# Minibinder variants against a *Nevskia* VapC toxin

The target was a type II toxin-antitoxin system VapC family toxin from *Nevskia*.

Target sequence: MRLLLDSSVCIAVMRDRPKGSRRLAESWSRSDTAVSSIVLAELEVGARLSARPEQAREALDRLLENLSITPFDQAAAERYGSLRASLQAAGRLIGPLDMLIAAHALSLNLPLLTGNVREFERVPGLQVISLDEA

Starting binder: SEEEREKKKEKEMKKVERALRRLEKKKKKFEERVKAGEMTDQQIENQRTANEVKEKYLEAQKEEIEEE

Predicted structure:
């Protein structure tokens, strides 16, 4: 396992926006690339609320063919407790689901691929891979 | 118009090519740090993953522009 994806990357691939983003998935495999079960939960909500739920379901199923789902386990929960306490003490909380995803990546010692660089860069020790050009 | 499309395509291609050159410079600096012993094995592996992912993304953007 080499890479964890956040929701923003998954959505970009599913919608192919920016154009060409779907090609990112061509290099993914279940042995290399994963999503947190927290990310999957967000994607499942999105698929159900879509204006075109059948298309959304097909896109989600296609996305998951080439990546694995990593359960948010006890180790991730322990890391989340430490991360949240530290950020709260510093007055630097990030979005609640993003904090869970960040803690999960930290517990696995994996880099996180995201389109939301500004949010995740605030997490100490997290290696963030940006799709931005900067 | 066709002329406006070609200008947009050229502008976007220049952006991607600049990003690829910046990435190549970062890769060279990374290898120097590895040789200097400045990184742990896990840091090295994670940075190689980061470089590979970024490069594949930029090459995919380049291919998409060329196909337009």
């Amino acid at each position: 396992m080499r890479l964890l994806l956040d929701s923003s990357v998954c959505i970009a691939v599913m919608r192919d926006r920016p154009k060409g983003s779907r090609r990112l998935a061509e290099s993914w495999s279940r042995s290399d690339t994963a999503v947190s079960s927290i990310v999957l939960a967000e994607l499942e909500v999105g698929a159900r609320l879509s204006a075109r739920p059948e298309q959304a379901r097909e896109a989600l199923d296609r996305l998951l063919e080439n990546l694995s789902i990593t359960p948010f386990d006890q180790a991730a929960a322990e890391r989340y407790g430490s991360l949240r306490a530290s950020l709260q003490a510093a007055g630097r909380l990030i979005g609640p689901l993003d904090m869970l995803i960040a803690a999960h990546a930290l517990s696995l010692n994996l880099p996180l691929l995201t389109g939301n660089v500004r949010e995740f860069e605030r997490v100490p020790g997290l290696q963030v891979i940006s799709l931005d050009e900067a | 118009s066709e002329e406006e499309r070609e200008k947009k395509k050229e502008k976007e291609m220049k952006k991607v090519e600049r990003a690829l050159r910046r990435l190549e410079k970062k890769k060279k600096k990374f290898e120097e740090r590895v040789k200097a012993g400045e990184m742990t094995d896990q840091q090295i592996e994670n940075q190689r993953t980061a470089n590979e992912v970024k490069e594949k993304y930029l090459e995919a953007q380049k291919e998409e522009i060329e196909e337009e």

All structures and binding effects here are model predictions, and experiments might show something different.

## Helix 2 and the binder's C-terminus

The first variant changed the binder's Glu52 to Asp, and predicted binding was unchanged. Glu52, in helix 2, had formed a salt bridge with the target's Arg2, whereas the shorter Asp held no lasting contact. Meanwhile, the binder's Thr49 gained packing against the target's Pro111, and its Val53 against Leu3. Either these offset the loss or the bridge contributed little. The starting design remained the parent.

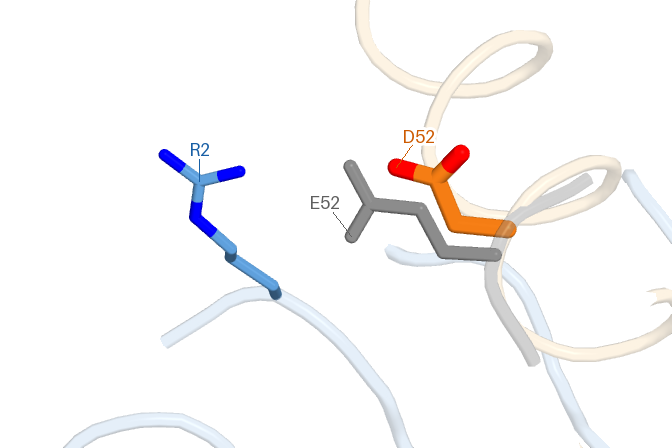
Glu52 to Asp beside the target's Arg2, with the old side chain in gray, the new one in orange and target residues in blue. Here and below, any dashes link polar atoms that lie close in one sampled model; the text goes by what most predictions agree on, which may be fewer bonds.

Changing Glu68 to Ile, at the binder's C-terminus, also left predicted binding unchanged. The Glu had only grazed the target's Lys19, and the Ile found no stable partner. A hydrophobic side chain helps mainly when it can be buried, which a loose chain end seldom allows.

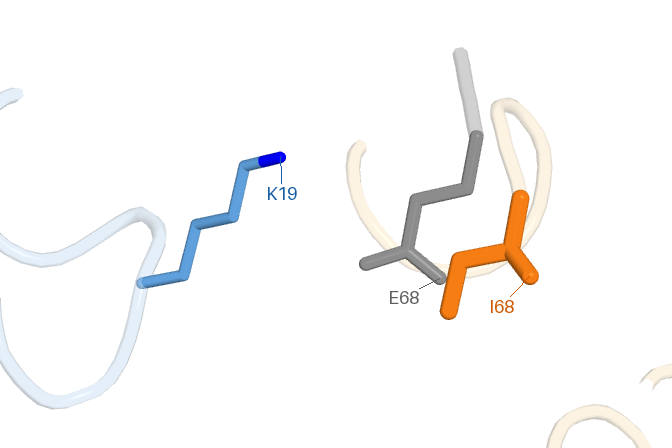
Glu68 to Ile, with the target's Lys19.

With Tyr57 changed to Phe in helix 2, the binder was predicted to bind about as well as the parent. Tyr57 had rested against the target's Leu24 and Leu131. In a shifted pose, the Phe, which lacks the hydroxyl, kept both and also reached Val13, Ser21 and Trp28. Elsewhere, gains at the target's Met1, Arg2 and Leu3 came with losses at Ser27 and Arg23, including a salt bridge from the binder's Glu63. The gains and losses may have cancelled, and Tyr stayed.

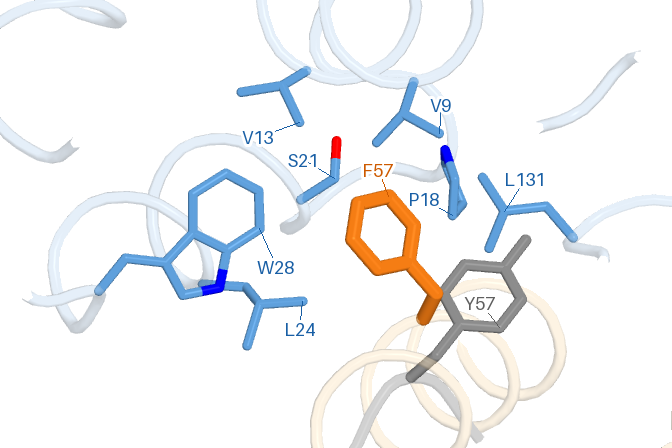
Tyr57 to Phe among target residues including Val13, Ser21, Leu24, Trp28 and Leu131.

Glu68 to Met made no appreciable difference to predicted binding. Like Ile, the more flexible Met gave up the faint contact with the target's Lys19 and settled nowhere else. The binder's Val53 picked up the target's Ile129, while its Arg22 lost a hydrogen bond to the backbone of Glu133. Position 68 appeared to lie outside the useful interface and remained Glu.

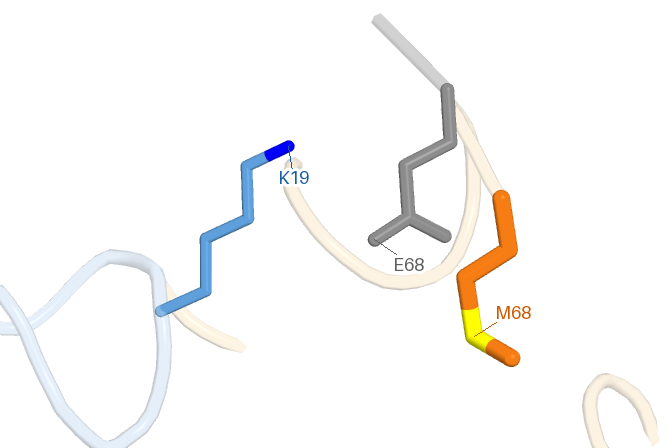
Glu68 to Met, with the target's Lys19.

## Helix 1 and the surface around the target's Leu131

In helix 1, Lys15 to Arg left predicted binding unchanged. The change preserved the positive charge, and neither side chain engaged the target consistently. The hydrogen bond from the binder's Arg22 to the target's Glu133 again disappeared at no evident cost, and the parent was retained.

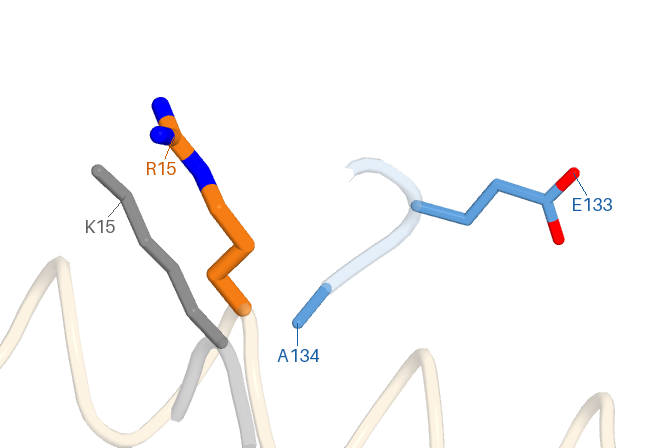
Lys15 to Arg, with the target's Glu133 and Ala134.

The next variant changed Lys54 to Met in helix 2 and was predicted to bind much like the parent. Lys54 had donated a hydrogen bond to the backbone of the target's Ser130. The Met side chain cannot do so, and it only brushed Ile129, Ser130 and Leu131. That bond seemed dispensable in this parent, but Met offered no advantage and was not kept.

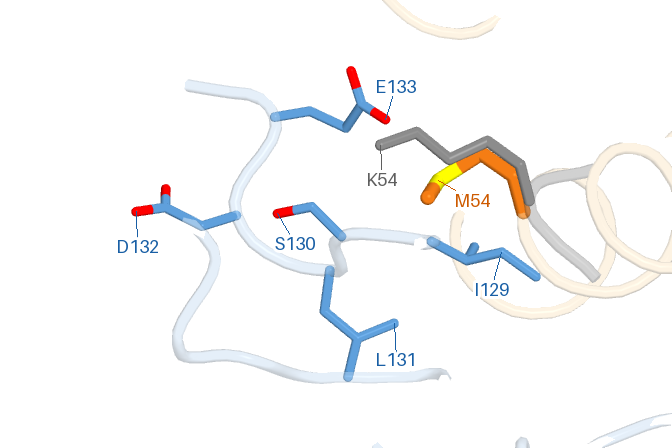
Lys54 to Met along the target's Ile129 to Glu133.

Tyr57 to Trp was predicted to boost binding. The pose shifted, and the indole retained the target's Leu24 and Leu131 while extending to Val9, Ala12, Val13, Pro18 and Ser21. The binder's Val53 exchanged the target's Leu113 for Leu3 and Trp28, its Lys56 moved from Ser27 to Leu24, and its Ala60 left Arg23. Since Phe had also broadened the contacts without a net benefit, the larger double ring probably filled this mostly nonpolar site more completely than either single ring. This variant became the parent.

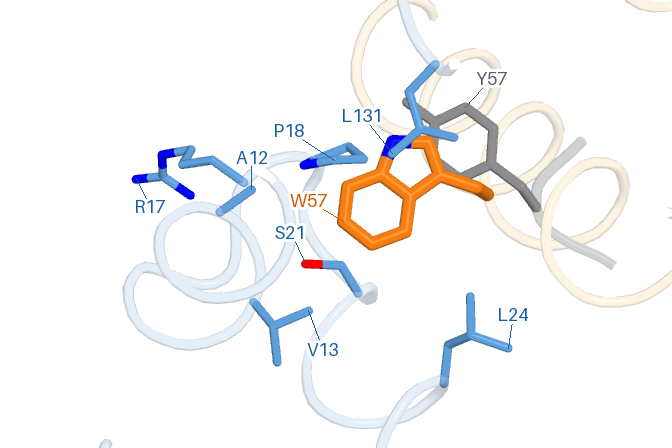
Tyr57 to Trp among target residues including Ala12, Val13, Pro18, Ser21, Leu24 and Leu131.

Predicted binding was unchanged when Glu12 was changed to Ala. Neither residue at this helix 1 position made a persistent contact with the target, so removing the charge had little to act on. The change was not carried forward.

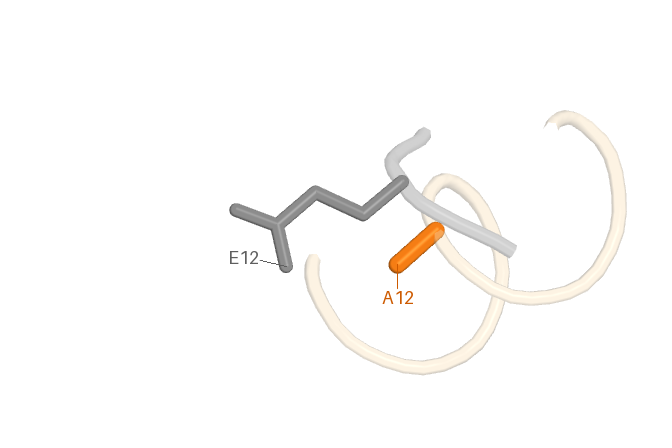
Glu12 to Ala, with no target residue near enough to be drawn.

## The target's Lys19 loop and Leu3 strand

Glu64 to Arg, a charge reversal late in helix 2, left predicted binding about the same. Glu64 had lain against the target's Pro18 and Lys19 and hydrogen-bonded to the Lys19 backbone. The Arg merely skimmed Lys19, Gly20 and Arg23, a basic patch that would be expected to suit it poorly. However, the pose shifted and the binder's Gln42 and Asn46 gained hydrogen bonds to the backbone of the target's Asn109, which may have compensated. Glu64 was retained.

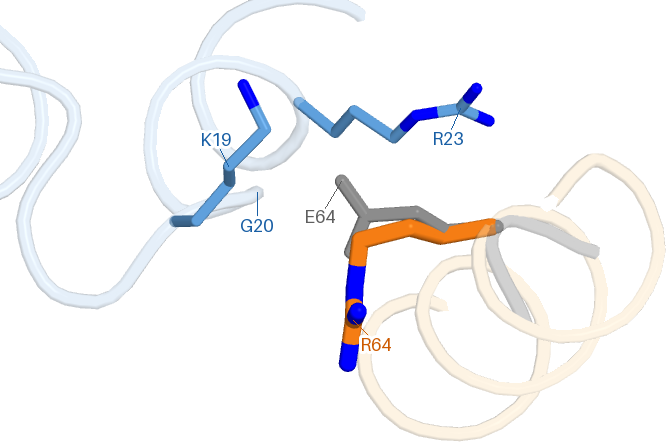
Glu64 to Arg near the target's Lys19, Gly20 and Arg23, with the old binder superimposed on the new pose.

A variant combining Ala19 to His with Gln61 to His was predicted to bind worse. The binder's Ala19, in helix 1, had sat against the target's Glu133, and its Gln61, in helix 2, against Pro18. Both histidines made only glancing contacts. In the shifted pose, the binder's Trp57 lost the target's Val9 and Ala12, and its Val53 traded Trp28 for Leu113, although polar contacts with Arg2 returned. Poorer seating of the Trp was a possible cause, but the two changes could not be separated, and neither was kept.

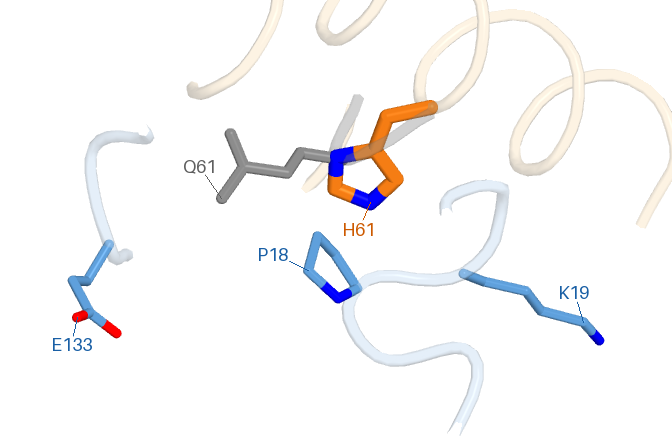
Gln61 to His, with the target's Pro18, Lys19 and Glu133.

Asn46 to Met together with Val53 to Trp reduced predicted binding. In the parent, these helix 2 residues had met the target's Pro111 (Asn46) and its Leu3 and Trp28 (Val53). The variant could not be placed on the target with confidence, so its contacts were unknown. A Trp may have been too bulky for the space that Val occupied, though the Met could also have been responsible. Both were discarded.

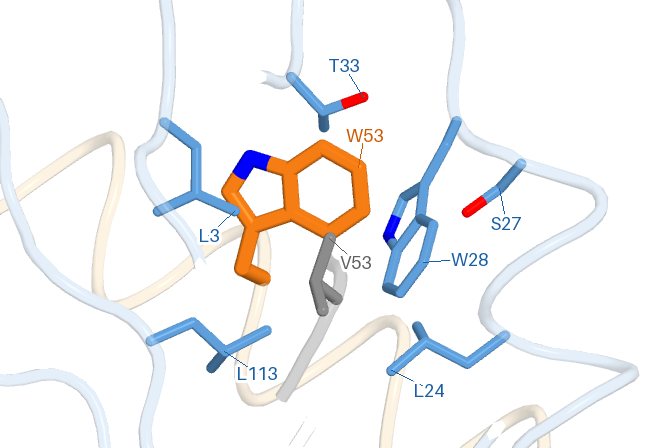
Val53 to Trp, with target residues including Leu3, Leu24, Trp28 and Leu113.

Pairing Gln42 to Ile with Val53 to Trp was also predicted to diminish binding. The binder's Gln42 had been at the fringe of the target's Met1 and Arg2, and the Ile instead met Asn109. Trp53 kept the target's Leu3 but touched Leu24 in place of Trp28. The pose moved, and despite some new contacts, the binder's Lys54 lost its bond to the target's Ser130 and its Lys56 left Leu24. Trp53 was common to both weaker pairs, suggesting crowding, but it was never tested alone. The parent was retained.

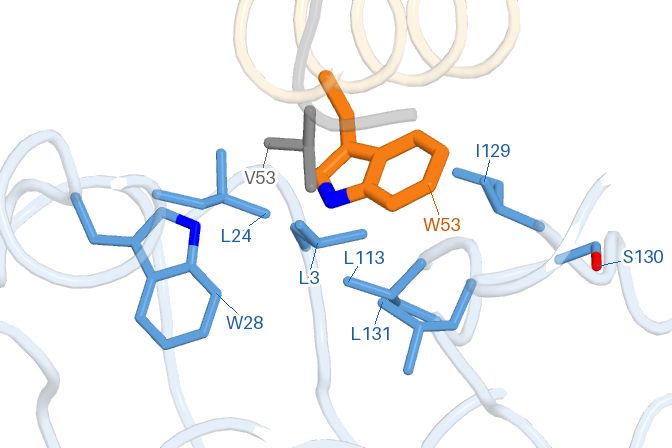
Val53 to Trp, with target residues including Leu3, Leu24, Trp28 and Leu131.

With Ala50 changed to Trp and Gln61 to Leu, the binder was predicted to bind far worse. Its Ala50 had fitted against the target's Ile129, and its Gln61 against Pro18. No reliable binding arrangement emerged for the variant. Putting an indole where a methyl group met the target could have pushed helix 2 away, although the effect of Leu61 was not isolated. Neither change was kept.

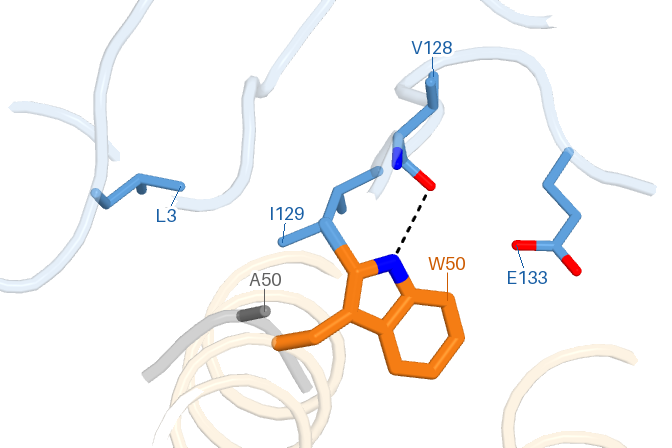
Ala50 to Trp, with the target's Leu3, Val128, Ile129 and Glu133.

## Helix 1 and the target-facing side of helix 2

Glu3 to Ala left predicted binding unchanged. This position, at the start of the binder's helix 1, was out of contact with the target before and after, and it remained Glu.

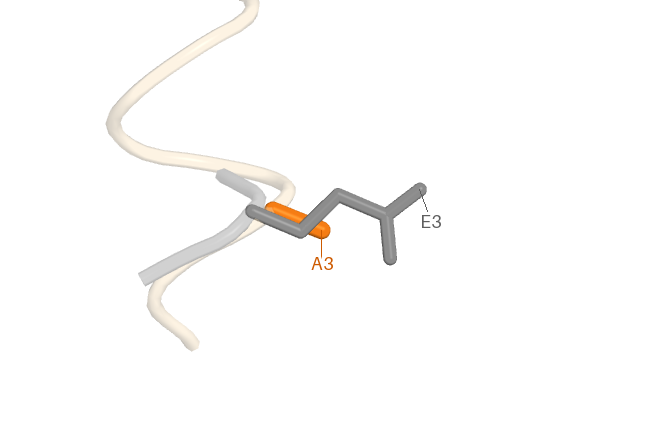
Glu3 to Ala, with no target residue within drawing range.

Predicted binding was improved by Lys11 to Arg combined with Lys26 to Ala, both in helix 1. Position 11 had no lasting target contact as either residue, and Ala26 gave up the marginal contact of Lys26 with the target's Ile129. The contacts did not explain the gain. Ala favors helix formation, so an indirect effect was possible, but neither change could be credited alone. Both entered the new parent.

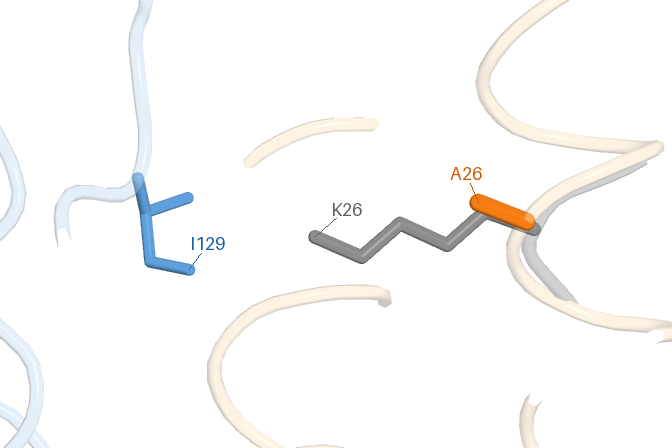
Lys26 to Ala, with the target's Ile129.

Changing Val16 to Ala had no clear effect on predicted binding. The smaller helix 1 residue lost contact with the target's terminal Ala134, while the binder's Lys54 gained one with Leu131. Packing against the chain end seemed to matter little, and Val16 stayed.

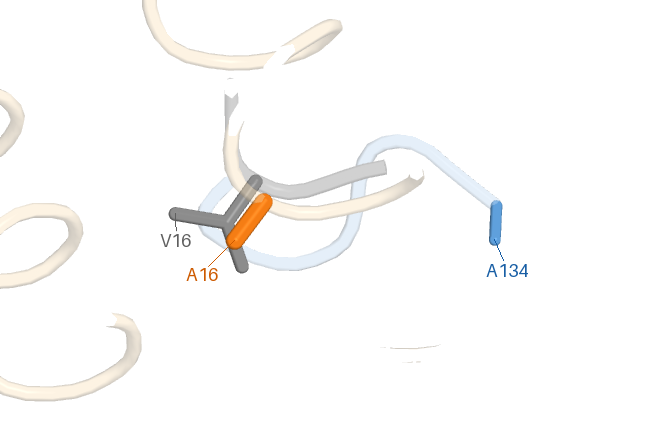
Val16 to Ala, with the target's Ala134.

Lys54 to Gln reduced predicted binding. In this parent, Lys54 lay against the target's Ile129, hydrogen-bonded to the Ser130 backbone and formed a salt bridge with Glu133. The neutral Gln preserved everything but the bridge, and the binder's Trp57 also lost the target's Val9. The missing charge was a plausible cause. Met, also neutral, had been tolerated, but in an earlier parent that lacked this bridge. Lys54 was retained.

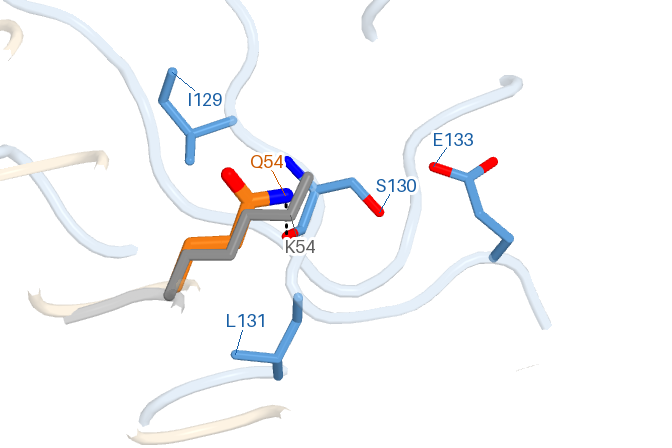
Lys54 to Gln, with the target's Ile129, Ser130, Leu131 and Glu133.

The variant with Ala60 changed to Ile was predicted to bind better. Ala60 had scarcely reached the target's Pro18 and Lys19, whereas the Ile nestled against Gly20, Arg23 and Leu24. One helical turn from Trp57, the branched side chain probably filled space that Ala had left open and extended the nonpolar contact. The pose also shifted: the binder's Gln42 and Asn46 gained bonds to the target's Asn109 backbone, while some packing against Arg2 and Leu3 was lost. The change was kept.

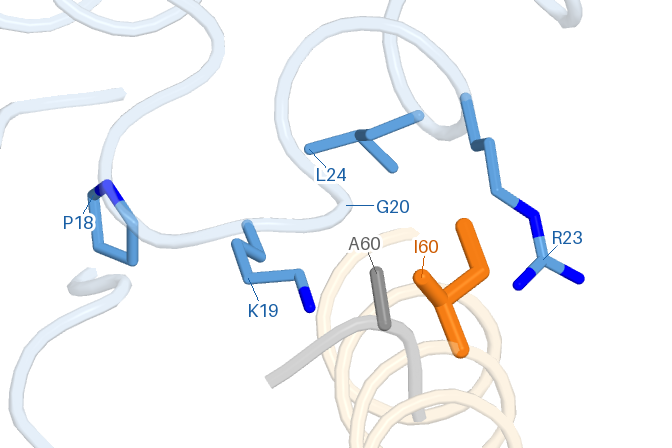
Ala60 to Ile, with the target's Pro18, Lys19, Gly20, Arg23 and Leu24.

## The whole interface

The best design carried Lys11 to Arg, Lys26 to Ala, Tyr57 to Trp and Ala60 to Ile. It was predicted to bind far better than the starting design, and its interface was modelled with confidence.

Final binder: SEEEREKKKEREMKKVERALRRLEKAKKKFEERVKAGEMTDQQIENQRTANEVKEKWLEIQKEEIEEE

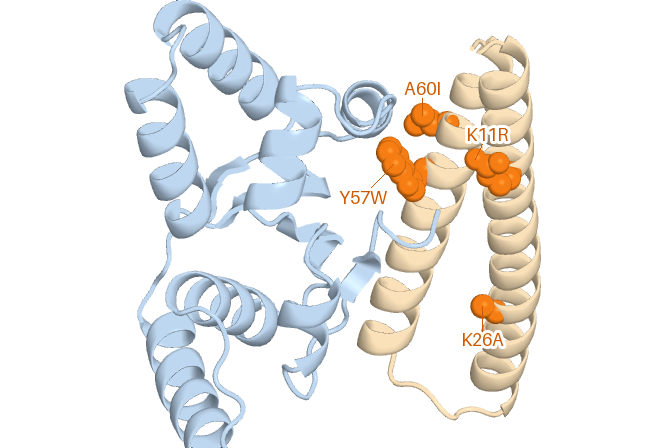
The final complex, with the target in pale blue, the binder in pale orange and side chains that differ from the start as orange spheres.

The predictions favored an interface carried by helix 2, with nonpolar bulk around the target's Leu24. Binder position 57 did best with Trp, which finally spanned the target's Pro18, Gly20, Ser21, Leu24 and Leu131 and hydrogen-bonded to the Leu131 backbone. Position 60 did better with a branched hydrophobic residue than with Ala. Small side chains appeared to suit positions 50 and 53, facing the target's Ile129 and Leu113. Lys was preferred to Gln at 54, although its salt bridge was absent from the final model.

Polar residues flanked this core. The binder's Gln42 and Asn46 bonded to the target's Asn109, Gln47 to Gln127, Thr49 and Glu52 to Arg2, Gln61 to Lys19, and Glu63 and Glu64 to Arg23. Of these, positions 52 and 64 each tolerated a change. The predictions argued against Trp at 50 or 53 and against replacing Gln61, though only on evidence from paired changes. They favored keeping Arg11 and Ala26 together, and showed no benefit from hydrophobic residues at the binder's C-terminus or from single changes elsewhere in helix 1.